# Mutating a minibinder against dTDP-4-dehydrorhamnose 3,5-epimerase

The target is a bacterial dTDP-4-dehydrorhamnose 3,5-epimerase.

Target sequence: MNVHVTPLEGVVLVAPKVFGDARGFFLETFQAQRYKETGIHAPFVQDNHSRSARGVLRGLHYQIERPQGKLVMVTKGAVFDVTVDIRRNSPTFGQWFGAELNDENHHQLYVPPGFAHGFCVLSDQADFIYKCTEYYTPELERSIIWNDPDIAIVWPLKAPSLSARDAQAPRLKDVPPADLF

Starting binder: MTVEELLREIVERTDDPIERGFLAYEAIKERLKSQDGRVDAMNAHRDILREFGISAFIFGSRAR

Predicted starting complex, target first:
């Protein structure tokens, strides 16, 4: 297992060891002792699974008051996964990092509390799995618009399929400071 | 220098997939001049990038 530092503090790319041959592959997607080197300090308490079609974009999402750390991965298909620093006193506030996560590279991204998260689907279908360090609390969930011109994320698609909520989310500059970190 | 030669040099320089992704983009972007060409360029080279174990899409913020 290799852990790679990103330009965003605490955001790391995890490359698990994959055992495979012509029949298929095996990997540990999480192992508490080995994953200590990733810098994850809180235990995971909730796992989620979604399946989405090509061109779907979900995000950018975060949770206030009880913020989540997330270990995200793709077990089938491919996504472009994006993390945005929304900690107001951070030297990288409003900056982003993105990486393709897929069922060939088996890469994972750890997104600490204090970051907004989203992804878009590059394959015909994607199974997106993530582990959370804090329970999902829907009334505390907040959104930032996916195409914020100040964040300037370079998404690999032009016309994503969005929920109404994600399509109507505010720009980062218009989020009340009390809803940021 | 061919794209293959550039990618081989990158792989020999570093094992870090994030660094490989940024270096590969820098090496390929000289062939296209627009922001829209960035995604198209990486997609057009997707097969050769995959052969070298380089992700076509690793991006991030840059200084303004």
């Amino acid at each position: 297992m290799n852990v790679h530092v990103t330009p965003l503090e605490g955001v790391v790319l995890v490359a698990p060891k994959v055992f495979g041959d012509a029949r298929g592959f095996f990997l540990e997607t999480f192992q508490a002792q080995r994953y200590k080197e990733t810098g994850i300090h809180a235990p995971f308490v909730q796992d989620n699974h979604s399946r989405s079609a090509r061109g779907v974009l979900r995000g950018l999402h975060y949770q206030i008051e009880r913020p989540q750390g997330k270990l995200v991965m793709v077990t089938k298909g491919a996504v472009f996964d994006v993390t945005v620093d929304i900690r107001r006193n951070s030297p990288t506030f409003g900056q982003w990092f993105g990486a393709e996560l897929n069922d060939e590279n088996h890469h994972q991204l750890y997104v600490p509390p204090g970051f907004a998260h989203g992804f878009c689907v590059l394959s015909d279908q994607a199974d997106f799995i993530y582990k959370c360090t804090e329970y999902y609390t829907p009334e505390l969930e907040r959104s930032i618009i996916w195409n914020d011109p100040d964040i300037a994320i370079v998404w690999p698609l032009k016309a994503p399929s969005l929920s109404a909520r994600d399509a109507q989310a505010p720009r980062l500059k218009d989020v009340p400071p009390a809803d940021l970190f | 220098m061919t794209v293959e030669e550039l990618l081989r040099e990158i792989v020999e320089r570093t094992d870090d997939p994030i660094e490989r992704g940024f270096l590969a983009y820098e090496a390929i972007k000289e062939r296209l001049k627009s922001q829209d060409g960035r995604v198209d360029a990486m997609n057009a080279h997707r097969d050769i990038l995959r052969e070298f174990g380089i992700s076509a899409f690793i991006f991030g913020s840059r200084a303004r």

Every structure and binding effect here, however plausible, is computed rather than measured.

## Trial 1: P17S/F59D/S61I

Is it true that P17S/F59D/S61I binds more poorly than the starting design?

Result: Yes, predicted binding is weaker, so the start remains the current lead. Originally, binder P17 touches target H4, F59 rests against target F80 and W96, and the backbones of F59 and S61 pair with target G98 and W96. The variant cannot be placed reliably. A charge against aromatic rings is a plausible cause, though no mutation is isolated.

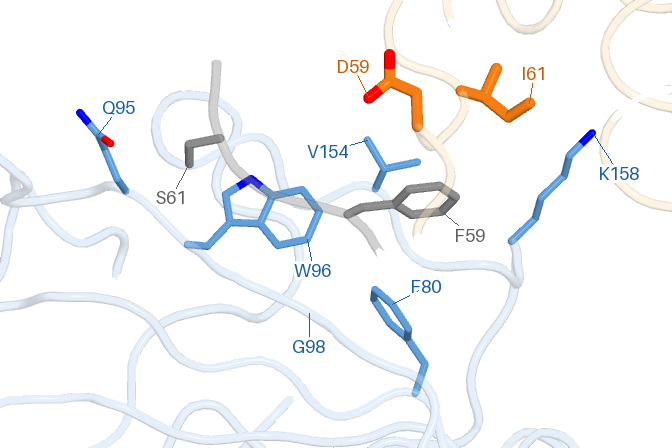
F59D and S61I overlaid on the earlier pose near target F80, Q95, W96 and G98, with old side chains gray, new ones orange and target residues blue. These views use one predicted model apiece and draw its polar contacts as dashes; the text follows the consensus of the predictions, so the two can differ.

## Trial 2: D16H/R46H

Is D16H/R46H likely to strengthen binding?

Result: No, it is predicted to weaken it. Binder D16 only grazes target H4, whereas R46 forms a salt bridge with target E100. The variant's pose is uncertain, but a shorter, mostly neutral histidine probably cannot replace that bridge.

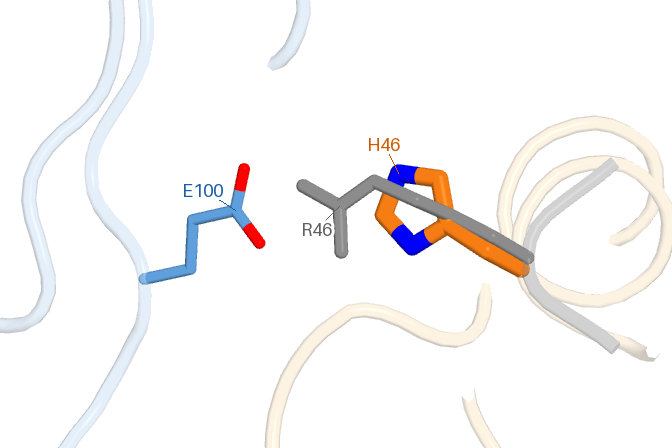
R46H overlaid on the earlier pose beside target E100.

## Trial 3: M42L/S55D

Is binding impaired by M42L/S55D?

Result: Not at all; predicted binding improves, and this becomes the current lead. Binder M42 has no stable contact, but L42 reaches target P156. S55 merely brushes target E100, while D55 hydrogen-bonds to target N105 and H107. Either the hydrophobic contact or the polar ones could supply the gain.

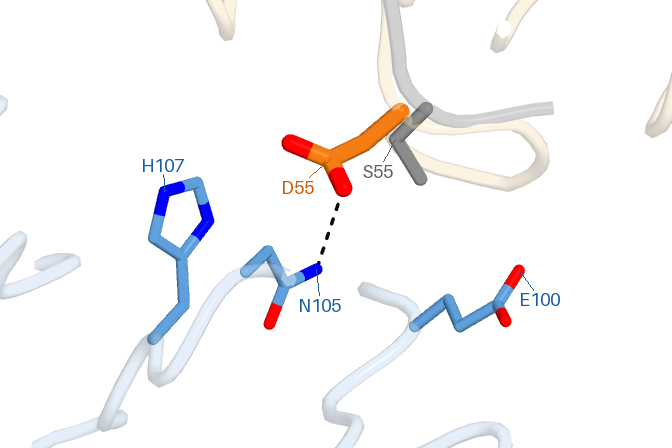
S55D with target E100, N105 and H107.

## Trial 4: S61F

Would ordering S61F give me a better binder?

Result: No, a far worse one is predicted, with no dependable pose. Binder S61 lies against target Q95 and hydrogen-bonds to the backbone of target W96. A bulky, rigid ring may disrupt this pairing at the end of the binder's strand.

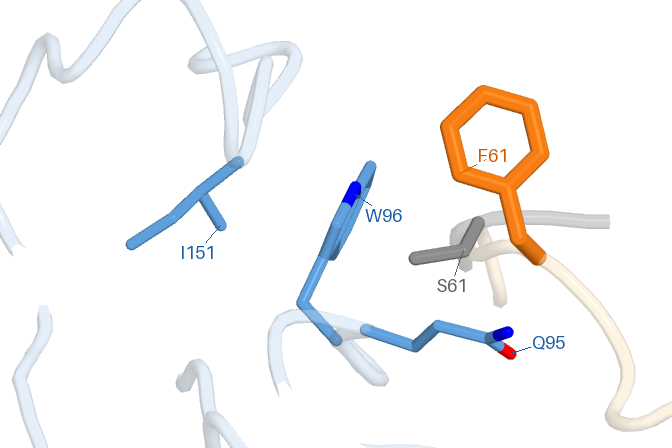
S61F with target Q95, W96 and I151.

## Trial 5: V39D/S61F

Does V39D/S61F bring about stronger binding than the current lead's?

Result: No, modelled binding weakens greatly, and the pose is unresolved. Binder V39, in the third helix, sits against target P156, L157 and K158. Aspartate may suit that packing poorly, but S61F alone is already very damaging, so V39D's share is unknown.

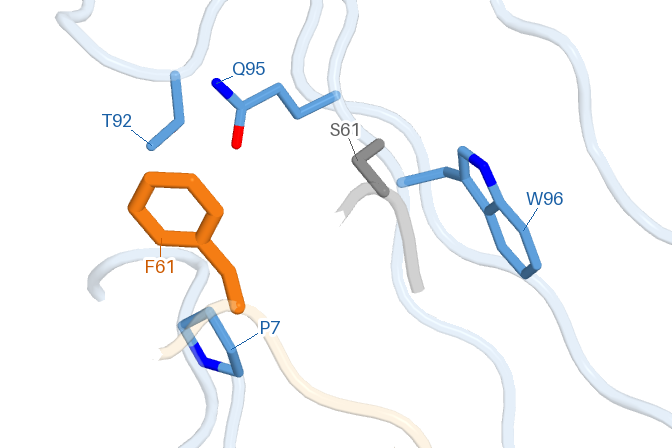
S61F overlaid on the earlier pose near target T92, Q95 and W96.

## Trial 6: F22I

Is it true that the F22I variant binds more poorly than the current lead?

Result: No, it is predicted to bind more strongly and is kept. In the second helix, binder F22 touches target P7 and F97; I22 retains only P7. The pose shifts: binder F57 leaves target F80 for L13, F97 and A99, while binder I18 loses target T6 and binder I58 loses target F97. The smaller side chain may let the strand settle differently.

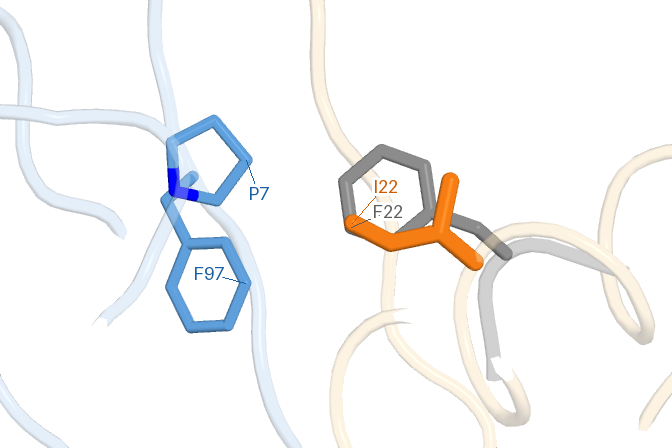
F22I with target P7 and F97.

## Trial 7: D55F

Is D55F likely to strengthen binding?

Result: No, a large loss is expected. Binder D55 now leans on target H107, and the variant has no trustworthy pose. This loop position probably suits a small polar group better than a large hydrophobic ring.

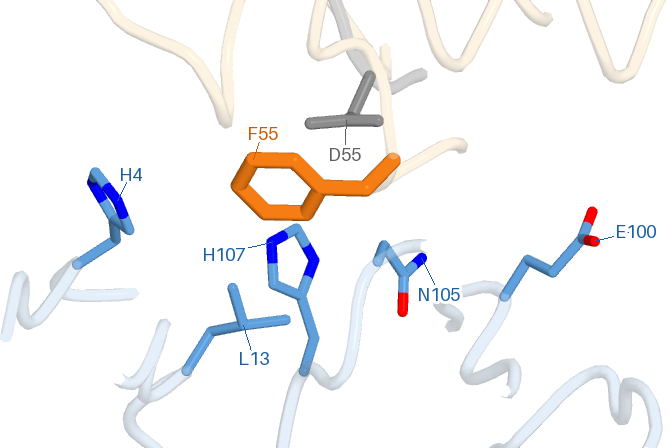
D55F with target E100, N105 and H107.

## Trial 8: V39G

Is binding impaired by V39G?

Result: Yes, severely, according to the prediction. Binder V39 sits on target P156, and with glycine no clear pose emerges. Glycine removes the contacting side chain and may also loosen the helix.

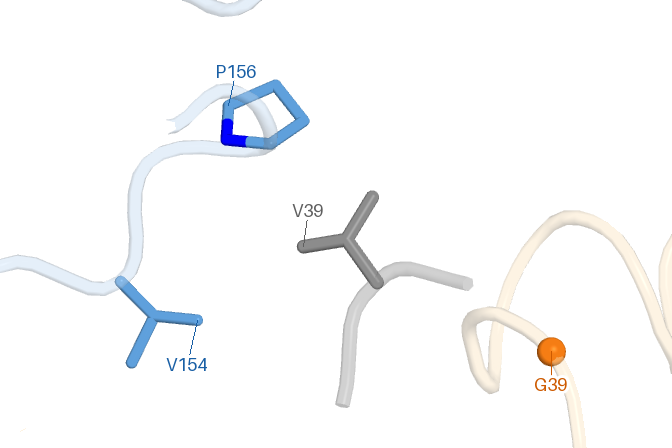
V39G overlaid on the earlier pose near target V154 and P156.

## Trial 9: K33P/A56T/S61Q

Would ordering K33P/A56T/S61Q give me a better binder?

Result: Yes, a better one is predicted, and all three mutations carry forward. Binder T56 gains a backbone hydrogen bond with target E100, and Q61 settles against target Q95, which S61 by now only skims. Binder position 33 has no lasting contact either way. Binder L42 also gains target F80, V154 and W155, suggesting a snugger fit that cannot be credited to one mutation.

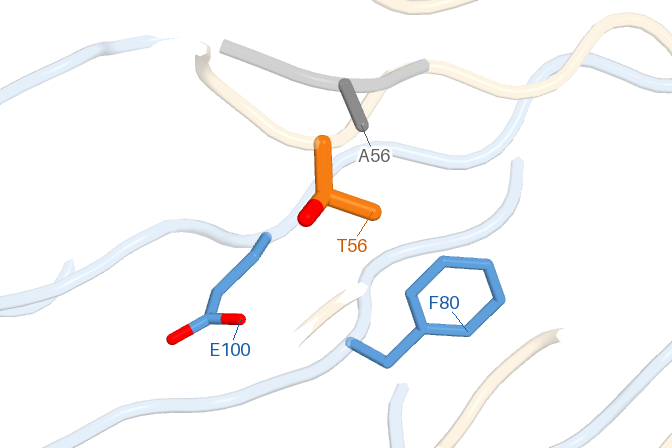
A56T with target F80 and E100.

## Trial 10: F57D/G60E

Does F57D/G60E bring about stronger binding?

Result: No, computed binding falls sharply, leaving no reliable pose. Binder F57 covers target L13, F97 and A99, while G60 pairs its backbone with target W96. Acidic side chains are probably costly to bury along this hydrophobic stretch.

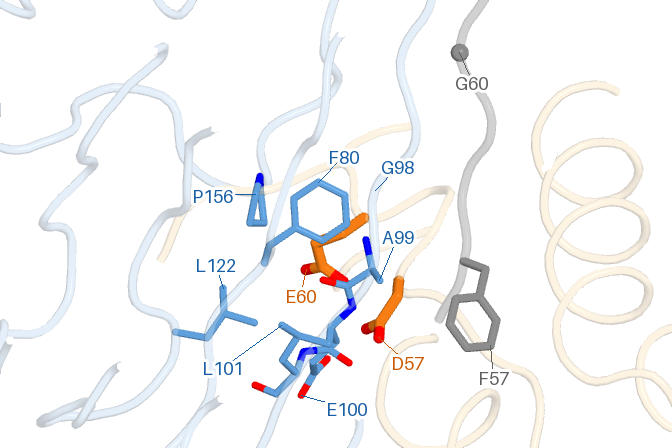
F57D and G60E overlaid on the earlier pose near target F80, G98, A99 and E100.

## Trial 11: F57M/I58T

Is it true that F57M/I58T binds more poorly than the current lead?

Result: Yes, far more poorly in the prediction. Binder M57 trades target L13, F97 and A99 for the target F80 contact and G98 backbone bond previously held by binder I58. T58 only grazes target W96, and binder L42 loses target F80 and W155. The strand appears to slip, with less hydrophobic bulk to hold it.

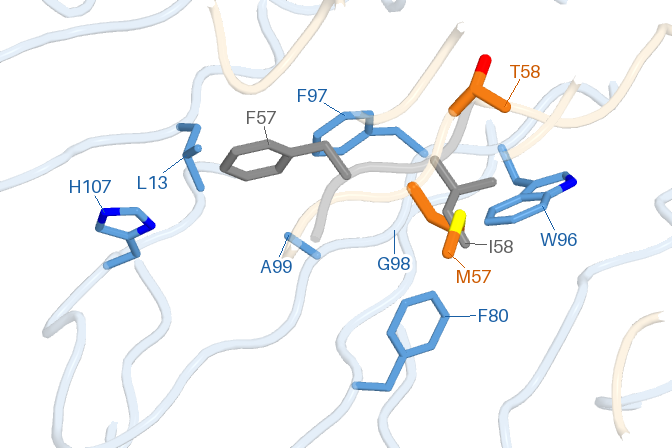
F57M and I58T with target L13, F80, W96, F97 and G98.

## Trial 12: V39T/T56A

Is V39T/T56A likely to strengthen binding?

Result: No, weaker binding is expected. Binder T39 keeps target P156 but loses K158, and A56 lacks the backbone bond to target E100. Binder R50's salt bridge to E100 also goes, as does binder L42's contact with target F80. Either mutation could be responsible.

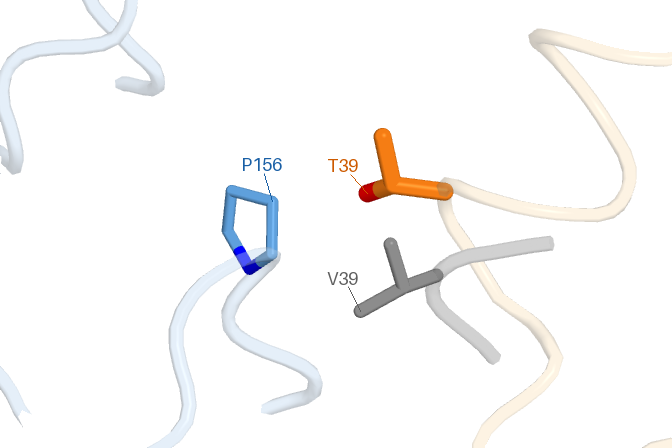
V39T beside target P156, with the old binder overlaid on the new pose.

## Trial 13: V39T/L42Q/T56A

Is binding impaired by V39T/L42Q/T56A?

Result: Yes, the predicted loss is large. Binder L42 nestles among target F80, V154, W155 and P156, a patch that Q42 hardly engages. A56 again lacks the bond to target E100, although binder T39 and N43 gain hydrogen bonds to the target backbone. Only L42Q separates this from the milder loss in trial 12, suggesting that the patch needs a hydrophobic partner.

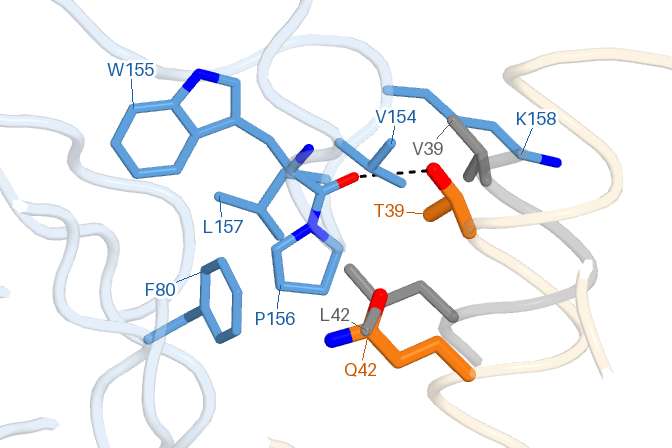
V39T and L42Q with target F80, V154, W155 and P156.

## Trial 14: L42M/T56A

Would ordering L42M/T56A give me a better binder?

Result: No, a worse one is predicted. Neither restored residue holds a contact, so binder L42's packing and T56's bond to target E100 both disappear. Methionine is hydrophobic too, so leucine's branched shape may matter, though T56A clouds the comparison.

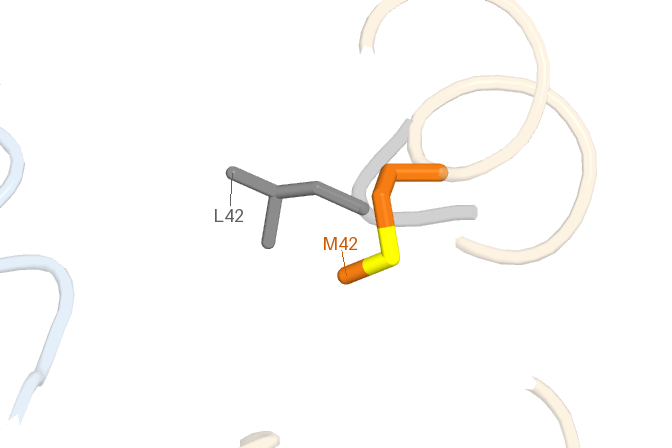
L42M, with the old binder overlaid on the new pose.

## Trial 15: N43I/F57D/Q61T

Does N43I/F57D/Q61T bring about stronger binding?

Result: No, modelled binding is much weaker, in a different pose. Binder D57 abandons target L13, F97 and A99, T61 leaves target Q95, and I43 loses a faint contact with target P156. Charging position 57 is again a suspect, though not tested alone.

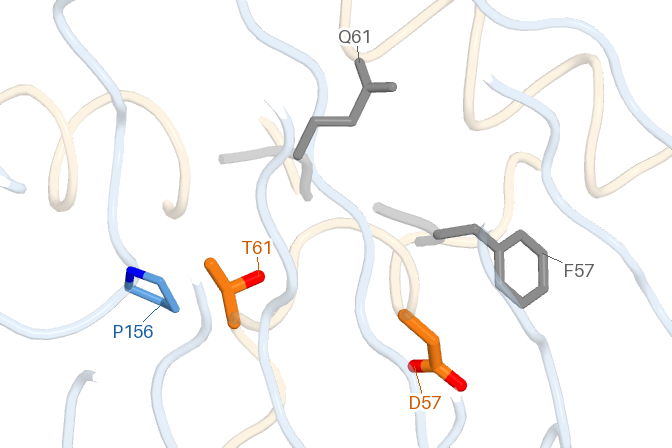
F57D and Q61T with target P156, the old binder overlaid on the new pose.

## Trial 16: T14V

Is it true that T14V binds more poorly than the current lead?

Result: Yes, predicted binding drops. Neither side chain steadily touches the target, yet binder R38 loses target V154 and binder L42 loses target F80. Local contacts do not explain why.

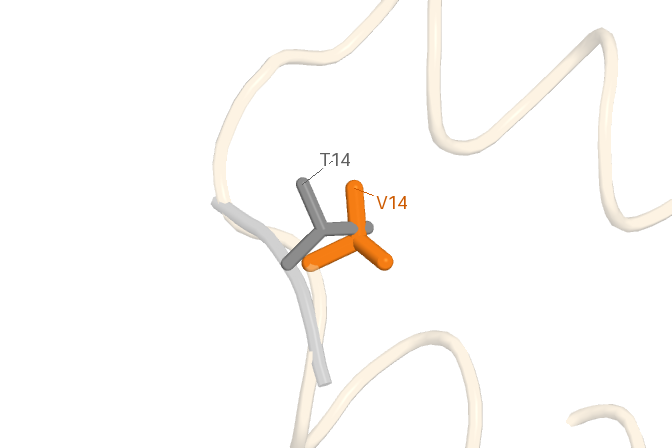
T14V on the binder.

## Trial 17: V11I/H45Y

Is V11I/H45Y likely to strengthen binding?

Result: Yes, stronger binding is predicted, and both mutations are kept. Neither position holds a target contact, so the effect is presumably indirect. As the pose shifts, binder I18 trades target L13 for P7, binder Y25 meets target W96, and binder N43 hydrogen-bonds to target P156's backbone. Binder D55 loses target H107, and binder T56 its bond to target E100.

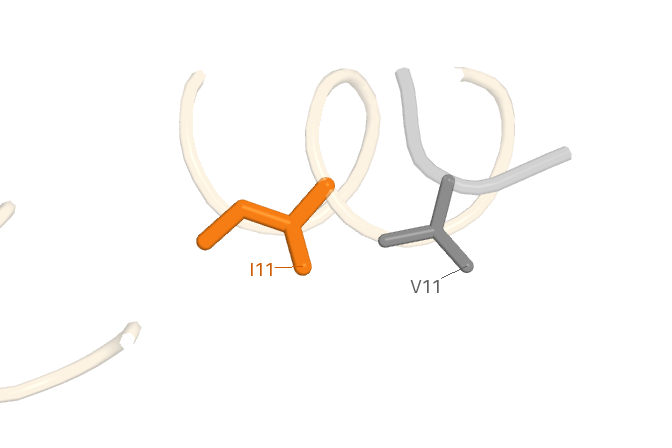
V11I, with the old binder overlaid on the new pose.

## The resulting design

The best design carries V11I/F22I/K33P/M42L/H45Y/S55D/A56T/S61Q. It is predicted to bind far better than the start, with a confidently modelled interface.

Final binder: MTVEELLREIIERTDDPIERGILAYEAIKERLPSQDGRVDALNAYRDILREFGIDTFIFGQRAR

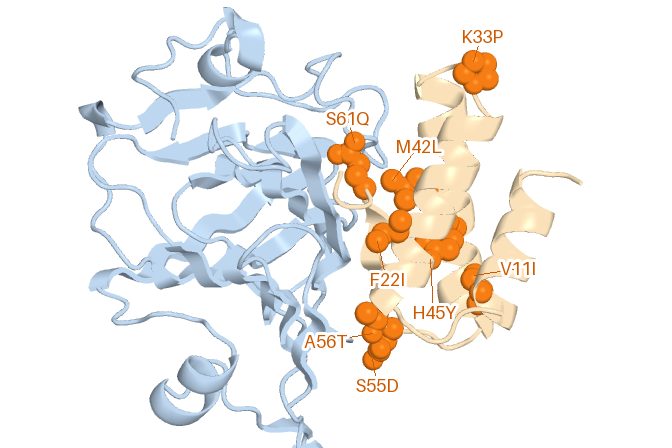
The final complex, with the target pale blue, the binder pale orange and side chains that differ from the start as orange spheres.

## What this target wants

The predictions favor a hydrophobic binder strand paired with target residues 96 to 100. In the final model, binder F57, F59 and Q61 make backbone bonds to target E100, G98 and W96 respectively. Binder I58 covers target L13 and F97, and F59 covers target F80, W96 and V154. The strand's alignment varies between models, so its hydrophobic character is a safer lesson than any exact pairing.

They also favor branched hydrophobic side chains on the helices: binder V39 and L42 around target P156, and binder I18 and I22 by target P7. Polar residues complete the interface, with binder D55 beside target N105, binder Q61 against target Q95, and binder R46 and R50 forming salt bridges to target E100.

The predictions argue against phenylalanine at binder positions 55 or 61, glycine at 39 and glutamine at 42. Less directly, since these come with other mutations, they discourage acidic or polar replacements in the strand and the loss of R46.